The starting design is an antibody Fv set against a carrier domain-containing protein from Micromonosporaceae. Its VH loops cover a largely hydrophobic patch of helix and loop, while VL meets the charged surface alongside. However plausible, the structures and binding effects described here are predictions, not measurements.

Target sequence: MQRVASPTVAEIVDVVVRLLADECGMSEADVRDELEEGGWELPIDSLRIVEILTRVEQDFDVEVPADVDSARSMRSVRAFAEVVRAACTTSDRSPS

Starting design: VH: QITLKESGPTLVKPTQTLTLTCTFSGFSSKQLFLAISWIRQPPGKALEWLALIYFGWKKYNNPSLKSRLTVTKDTSKNQVVLTMTNMDPVDTATYYCARSGITRKFDYWGQGTLVTVSS VL: DIQMTQSPSSLSTSVGDRVTITCRASQGIAIALAWYQQKPGKAPKLLIYEADRLQSGVASRFSGSGSGTDFTFTISSLQPEDVATYFCQQTPERPLTFGQGTKLEIK

Backbone model:
Amino acid sequence: MQRVASPTVAEIVDVVVRLLADECGMSEADVRDELEEGGWELPIDSLRIVEILTRVEQDFDVEVPADVDSARSMRSVRAFAEVVRAACTTSDRSPS
Amino acid sequence: QITLKESGPTLVKPTQTLTLTCTFSGFSSKQLFLAISWIRQPPGKALEWLALIYFGWKKYNNPSLKSRLTVTKDTSKNQVVLTMTNMDPVDTATYYCARSGITRKFDYWGQGTLVTVSS
Amino acid sequence: DIQMTQSPSSLSTSVGDRVTITCRASQGIAIALAWYQQKPGKAPKLLIYEADRLQSGVASRFSGSGSGTDFTFTISSLQPEDVATYFCQQTPERPLTFGQGTKLEIK
Repeated sequence: MQRVASPTVAEIVDVVVRLLADECGMSEADVRDELEEGGWELPIDSLRIVEILTRVEQDFDVEVPADVDSARSMRSVRAFAEVVRAACTTSDRSPS
Repeated sequence: QITLKESGPTLVKPTQTLTLTCTFSGFSSKQLFLAISWIRQPPGKALEWLALIYFGWKKYNNPSLKSRLTVTKDTSKNQVVLTMTNMDPVDTATYYCARSGITRKFDYWGQGTLVTVSS
Repeated sequence: DIQMTQSPSSLSTSVGDRVTITCRASQGIAIALAWYQQKPGKAPKLLIYEADRLQSGVASRFSGSGSGTDFTFTISSLQPEDVATYFCQQTPERPLTFGQGTKLEIK
């Protein structure tokens, strides 16, 4: 299966879920259940934004600018993922 | 009613091992996002985070204390245990256990226990 | 490690006054900051999380603001029961670290 040139919102959410699972020692399914019960609020203090961005760069073979400051203020996982997605696609005009 | 309570010795001699127990109630160890931390406060000084254990079993120690710390959990007894080796007078502090969720804000604390390390 | 620096270290003011305490992180922490109140002989009590969210059951005279490295805690009208030491805490990075505290007294 080939990596996409730019990740989707859902794929970035998957990175967040995987990192939370690793942090707590939980399955990804259990993480999703817990986030859904909490209204998908971003647990910003459980993960470093730099760690999330690094994982996105590695998993999708893209560049993400280190200064995605507006993502730091997002309080939902989906809003955070959208800001990150938009930063990844600044070099690709088509899908944004 | 959510409560946490620290128990253990109040006086320890230098080089001895400290063992503290946090007994909690009012929340379930099946809530895997929840965690218990140990945090200490030397008299008149800032709080220092020592260790954290998630109910998902992942645990983390403050690297400044490295191998001196062991944190374990007994879910059947609603207890979290801190072991700290090679105690020194600079380790004199009030020791707290505190709860957090996936966000590491500490919303419930035990009353604390003062541990004095002296000859 | 992220160092948290509070200002001022102590403050003496009158009932009804507005109180402002600042906290600076040694590197960016977005909005991942909590504020605690600690009365003598007691454990800390969580007041504010995520820089500006009020913990359930906490009086509305307490508020927080800021992002990045610079954060502010405010008591809009000081009450006698607010005599305490106040701490900030960063939450995103291990080791978790706290400010040194601001001791608040009434004149």

Numbering is sequential along each chain. Binder residues are marked VH or VL, and unmarked residues belong to the target. E23 takes hydrogen bonds from VH Y54 and VH Y60 and salt bridges from VH R104 and VL R94. Nearby, VH F33 lies against M26, V31, E34 and L35, and VH I102 against L20, C24, P43 and S46.

The variant VH F33→I + VH G56→H + VL E50→W is predicted to be very harmful. It removes the ring lying on M26 and L35, crowds a glycine site beside C24 and G25, and puts an indole near R75. No reliable pose emerges, so a clash at VH 56 is only a possibility.

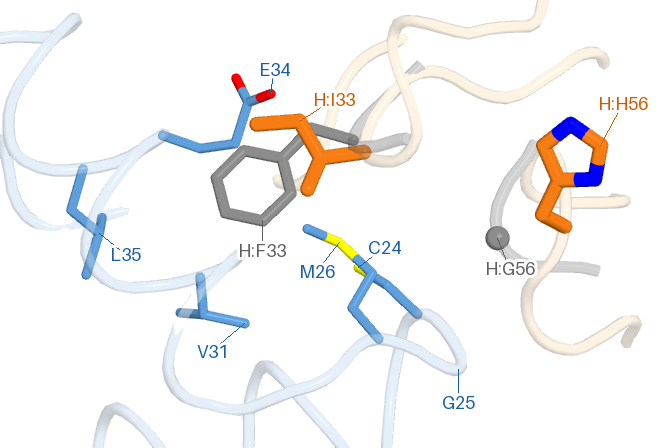
VH F33→I and VH G56→H laid onto the earlier pose near C24, G25, M26 and E34, with old side chains gray, new ones orange and target residues blue. These views use one predicted model apiece and draw its polar contacts as dashes; the discussion ignores those that don't recur across predictions.

VH Y60→W + VH I102→L + VL R94→N is predicted to be harmful. The new side chains cannot be placed with confidence. The tyrosine hydroxyl and the arginine charge both served E23, so their removal is a likely cause.

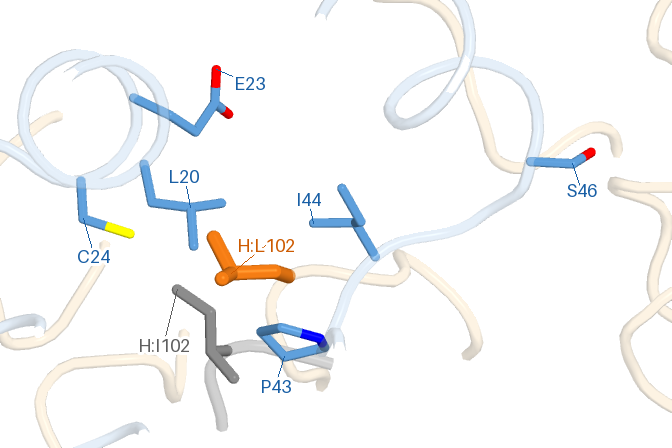
VH I102→L among L20, C24, P43 and S46.

With VH F33→S + VH G56→A + VL R53→S, the change is predicted to be harmless, and the start remains the running best. VH S33 trades aromatic packing for a hydrogen bond to E34, VH A56 only grazes the target, and VL S53 gives up a salt bridge to E41. New hydrogen bonds from VH L32 to E34 and VH W57 to G25 may compensate.

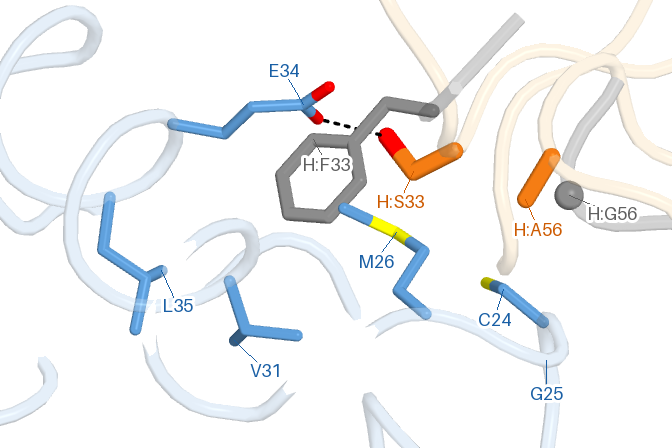
VH F33→S and VH G56→A beside C24, G25, M26 and E34.

VH F33→Y + VH G56→Y is predicted to be severely harmful, and yields no dependable pose. One edit adds a hydroxyl to a well-packed ring, and the other puts a whole ring beside C24 and G25. Since alanine is tolerated at VH 56 while histidine and tyrosine accompany large losses, space there is probably tight.

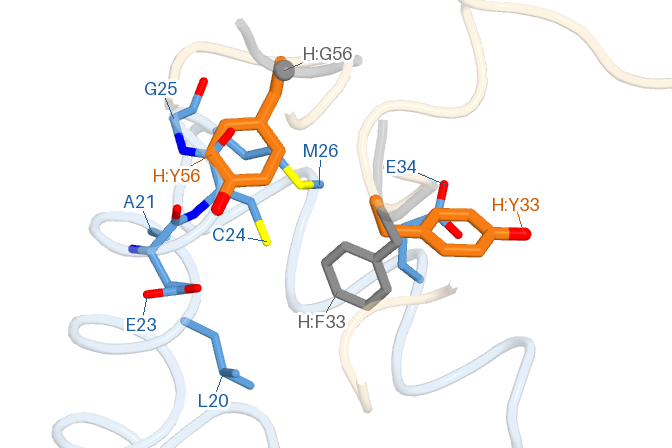
VH F33→Y and VH G56→Y laid onto the earlier pose near L20, C24, G25 and M26.

The pair VH W57→G + VL E93→L is predicted to be helpful. The tryptophan merely brushed C24, whereas the glycine bonds to it backbone to backbone, perhaps because a smaller, more flexible residue lets the loop approach. VL L93 exchanges a salt bridge with R48 for contact with L47, and VL I31 gains a hold on S46. Neither edit can be credited alone, and both enter the running best.

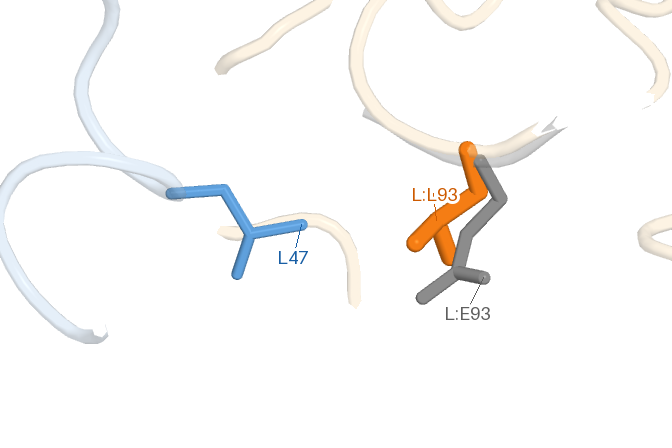
VL E93→L beside L47, with the old binder laid onto the new pose.

VH G57→H + VH Y60→R is predicted to be very harmful. It replaces both the glycine bonded to C24 and the tyrosine resting on E23. Either could unsettle the loop, but without a trustworthy pose the cause stays open.

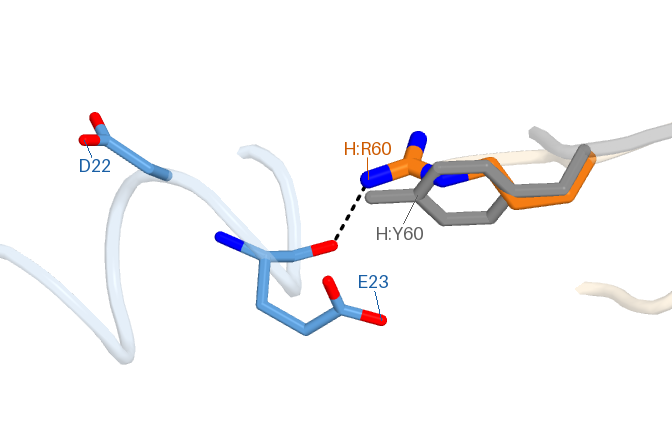
VH Y60→R beside D22 and E23.

The combination VH F33→L + VH Y54→W + VL R53→T is predicted to be harmful. VH L33 no longer reaches V31, L35 or P43. VH W54 bonds to the backbone of E23 instead of its side chain, and the bond between VH G57 and C24 disappears. VL T53 makes no lasting contact where arginine sat near R72.

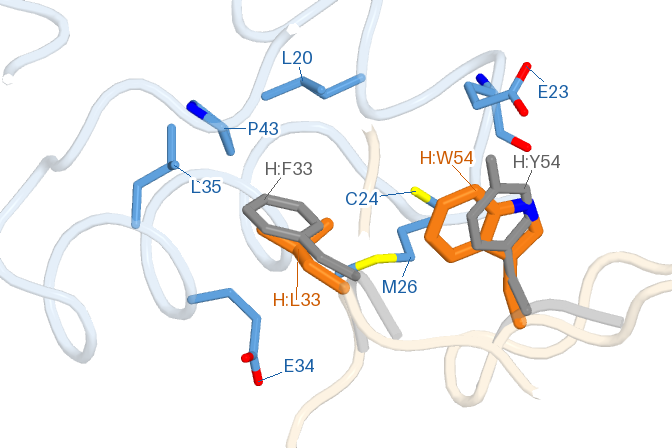
VH F33→L and VH Y54→W near E23, C24, M26 and L35.

VH Y54→W + VL R53→T, with VH F33 left in place, is also predicted to be harmful. Again tryptophan shifts the hydrogen bond to the E23 backbone, and the loop loses backbone bonds to C24. Because serine was tolerated at VL 53, the bulkier ring at VH 54 is the likelier cause.

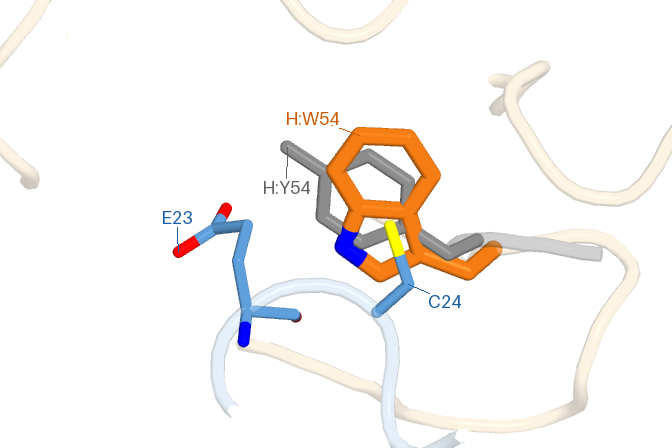
VH Y54→W against E23 and C24.

For VH K30→N + VH Y54→L, the effect is predicted to be harmful. VH 30 only skims E34 in either form. VH L54 still touches C24 but has no hydroxyl to offer E23, and VH G57 loses its bond to C24. Tyrosine seems to combine a suitable size with a well-placed donor.

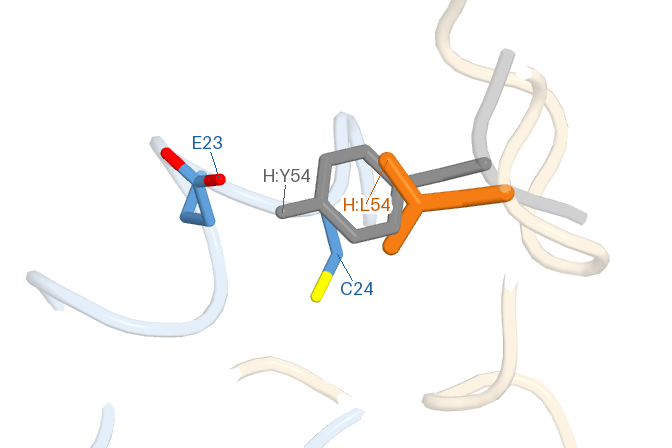
VH Y54→L against E23 and C24.

VL D52→E + VL R53→K is predicted to be harmless, and is not carried forward. Both charges are conserved, yet neither new residue holds a contact. The aspartate's salt bridge to R72 goes, as does the arginine's like-charge approach to R72, so the effects may cancel.

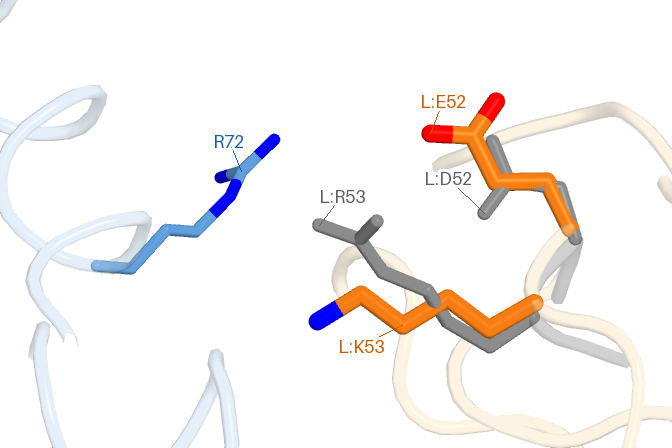
VL D52→E and VL R53→K near R72.

Together, VH I102→L + VL A32→G + VL P92→F are predicted to be helpful, and all join the running best. Leucine, branching farther from the backbone, keeps L20, C24 and P43 and adds E23 and I44, while VH F33 now reaches L20. VL F92 rests on L47 as proline did, and VL G32 hardly meets the target. Fuller hydrophobic packing is a reasonable explanation, though no edit is isolated.

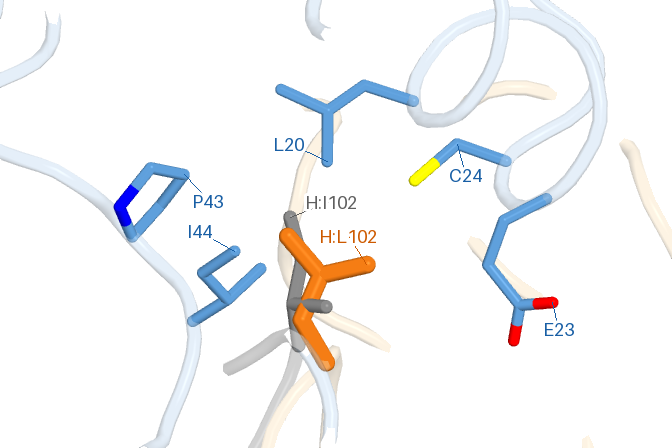
VH I102→L among L20, E23, C24, P43 and I44.

VH T103→Y + VL I31→E + VL D52→W is predicted to be harmful. The tyrosine adds a hydrogen bond to the I44 backbone, and VL E31 swaps packing against V68 and R72 for a salt bridge to R72. However, VL 52 and VL E50 both lose their bridges to that arginine, and VH L102 leaves C24. These losses apparently outweigh the gains.

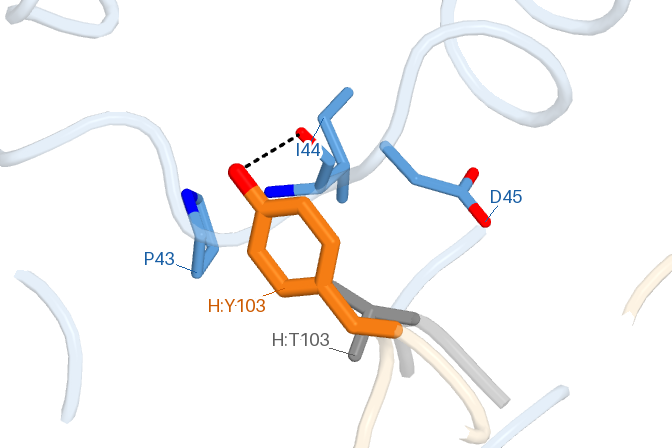
VH T103→Y beside P43, I44 and D45.

The variant VH G56→T + VL I31→L + VL E50→Y is predicted to be harmful. Threonine bonds to the C24 backbone, but VH F33 draws away from L20, V31 and P43, and VL L31 misses V68. VL Y50 turns to I44, abandoning the glutamate's links to S46 and R72. The new contacts seem a poor exchange for that packing and polar network.

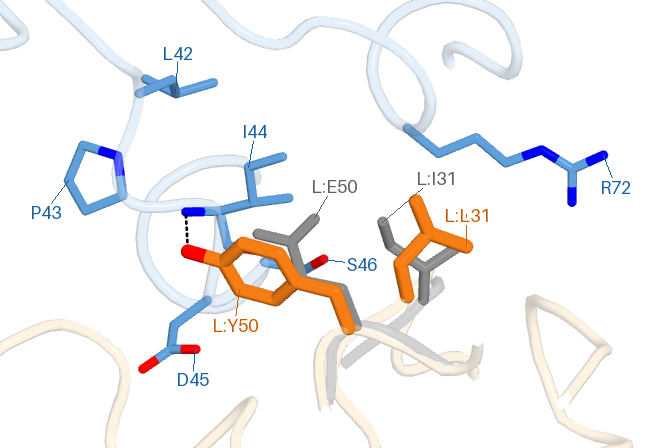
VL E50→Y and VL I31→L near I44, S46 and R72, with the old binder laid onto the new pose.

Combining VH Y60→R + VL D52→E is predicted to be harmful. VL E52 keeps the bridge to R72, which points to the VH edit. Arginine forms a salt bridge with E23 but lacks the tyrosine's packing, and VH K58 loses its bond to D22. With arginines already around it, E23 may gain little from another positive charge.

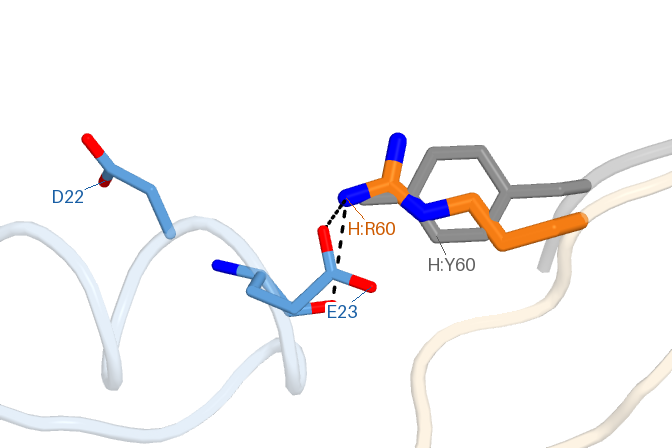
VH Y60→R near D22 and E23.

VH Y60→R + VL E50→L + VL R94→I is predicted to be severely harmful. VH R60 scarcely reaches E23, and VL I94 cannot replace the salt bridge to it. VL L50 lies against D45 without the former bonds to S46 and R72, and VL D52 also releases R72. Stripping partners from both charged sites at once probably explains the size of the loss.

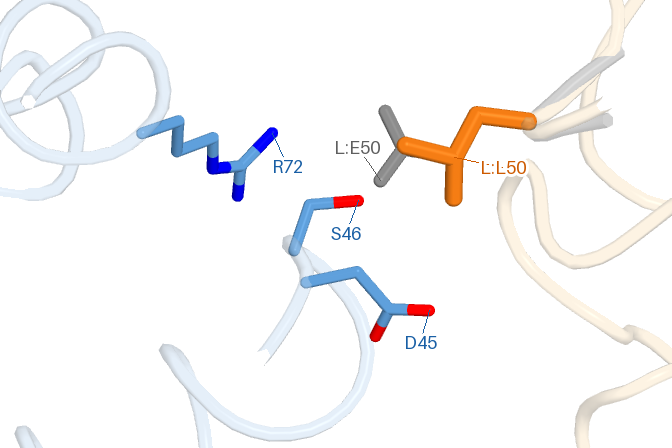
VL E50→L near D45, S46 and R72.

VL R53→T + VL F92→L is predicted to be harmless, leaving the running best unchanged. Threonine gives up the arginine's packing and hydrogen bond with R72, but also removes a like charge from its side. Leucine covers L47 as phenylalanine did, suggesting that this contact needs no aromatic ring.

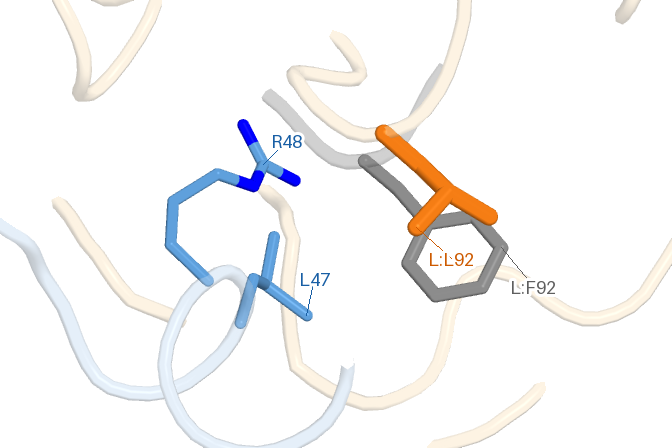
VL F92→L beside L47 and R48.

With VH F33→I + VH L102→F + VL R94→K, the result is predicted to be harmful. Lysine preserves the bridge to E23, but VH I33 loses L20, M26, V31 and L35. VH F102 trades C24 and P43 for R48, and VH Y60 loses its bond to the E23 side chain. Moving the ring from one loop to the other appears to fit the patch less well.

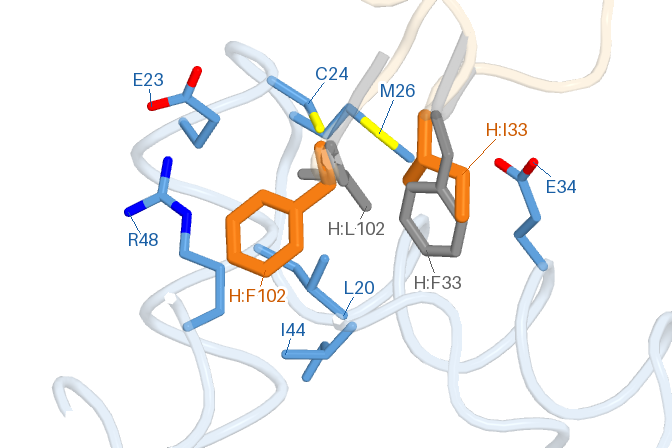
VH L102→F and VH F33→I near L20, E23, M26 and R48.

The pair VL F92→L + VL L93→E is predicted to be helpful and becomes the running best. VL L92 stays on L47 and adds a backbone hydrogen bond to R48. VL 93, back to its starting glutamate, has no stable contact before or after. The same leucine brought no gain alongside VL R53→T, so the contacts explain this only partly. Longer-range attraction between the glutamate and R48 may contribute.

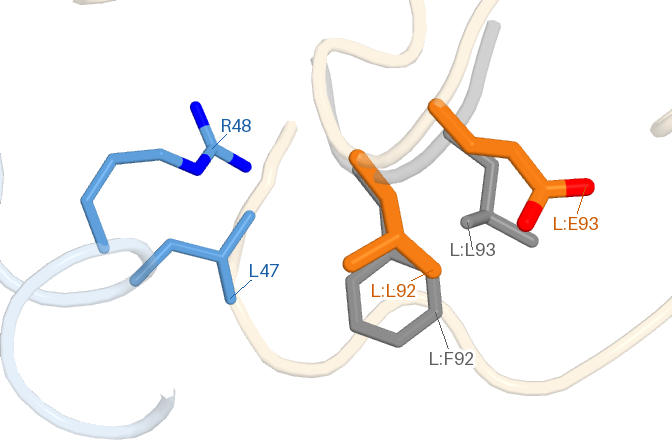
VL F92→L and VL L93→E beside L47 and R48.

This variant is the best overall, with a confidently modelled interface and predicted binding far better than that of the start. Its net edits are VH W57→G + VH I102→L + VL A32→G + VL P92→L.

Final design: VH: QITLKESGPTLVKPTQTLTLTCTFSGFSSKQLFLAISWIRQPPGKALEWLALIYFGGKKYNNPSLKSRLTVTKDTSKNQVVLTMTNMDPVDTATYYCARSGLTRKFDYWGQGTLVTVSS VL: DIQMTQSPSSLSTSVGDRVTITCRASQGIAIGLAWYQQKPGKAPKLLIYEADRLQSGVASRFSGSGSGTDFTFTISSLQPEDVATYFCQQTLERPLTFGQGTKLEIK

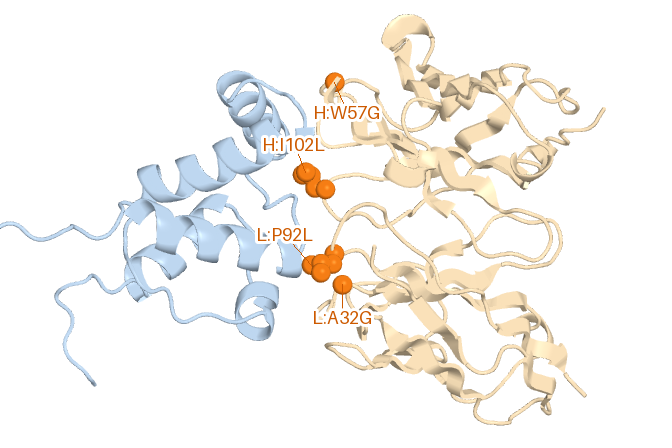
The final complex, with the target pale blue, the binder pale orange and side chains that differ from the start as orange spheres.

The predictions favor a binder that surrounds E23 with tyrosines at VH 54 and VH 60 and positive side chains at VH 104 and VL 94. The neighbouring hydrophobic patch is best served by phenylalanine at VH 33, spanning L20, M26, V31 and L35, and by leucine at VH 102, reaching C24, P43 and I44. Small residues at VH 56 and VH 57 appear to let that loop lie close to the C24 backbone. On the VL side, the favored arrangement has acidic residues at VL 50 and VL 52 facing R72, isoleucine at VL 31 against V68, and leucine at VL 92 on L47 with its backbone bonded to R48. VL 53 is comparatively permissive.

Because the edits come in groups, these preferences are inferences. They argue against bulk at VH 56 and VH 57, against replacing either tyrosine at E23, even with a complementary charge, and against hydrophobic residues where E23 and R72 find their salt bridges.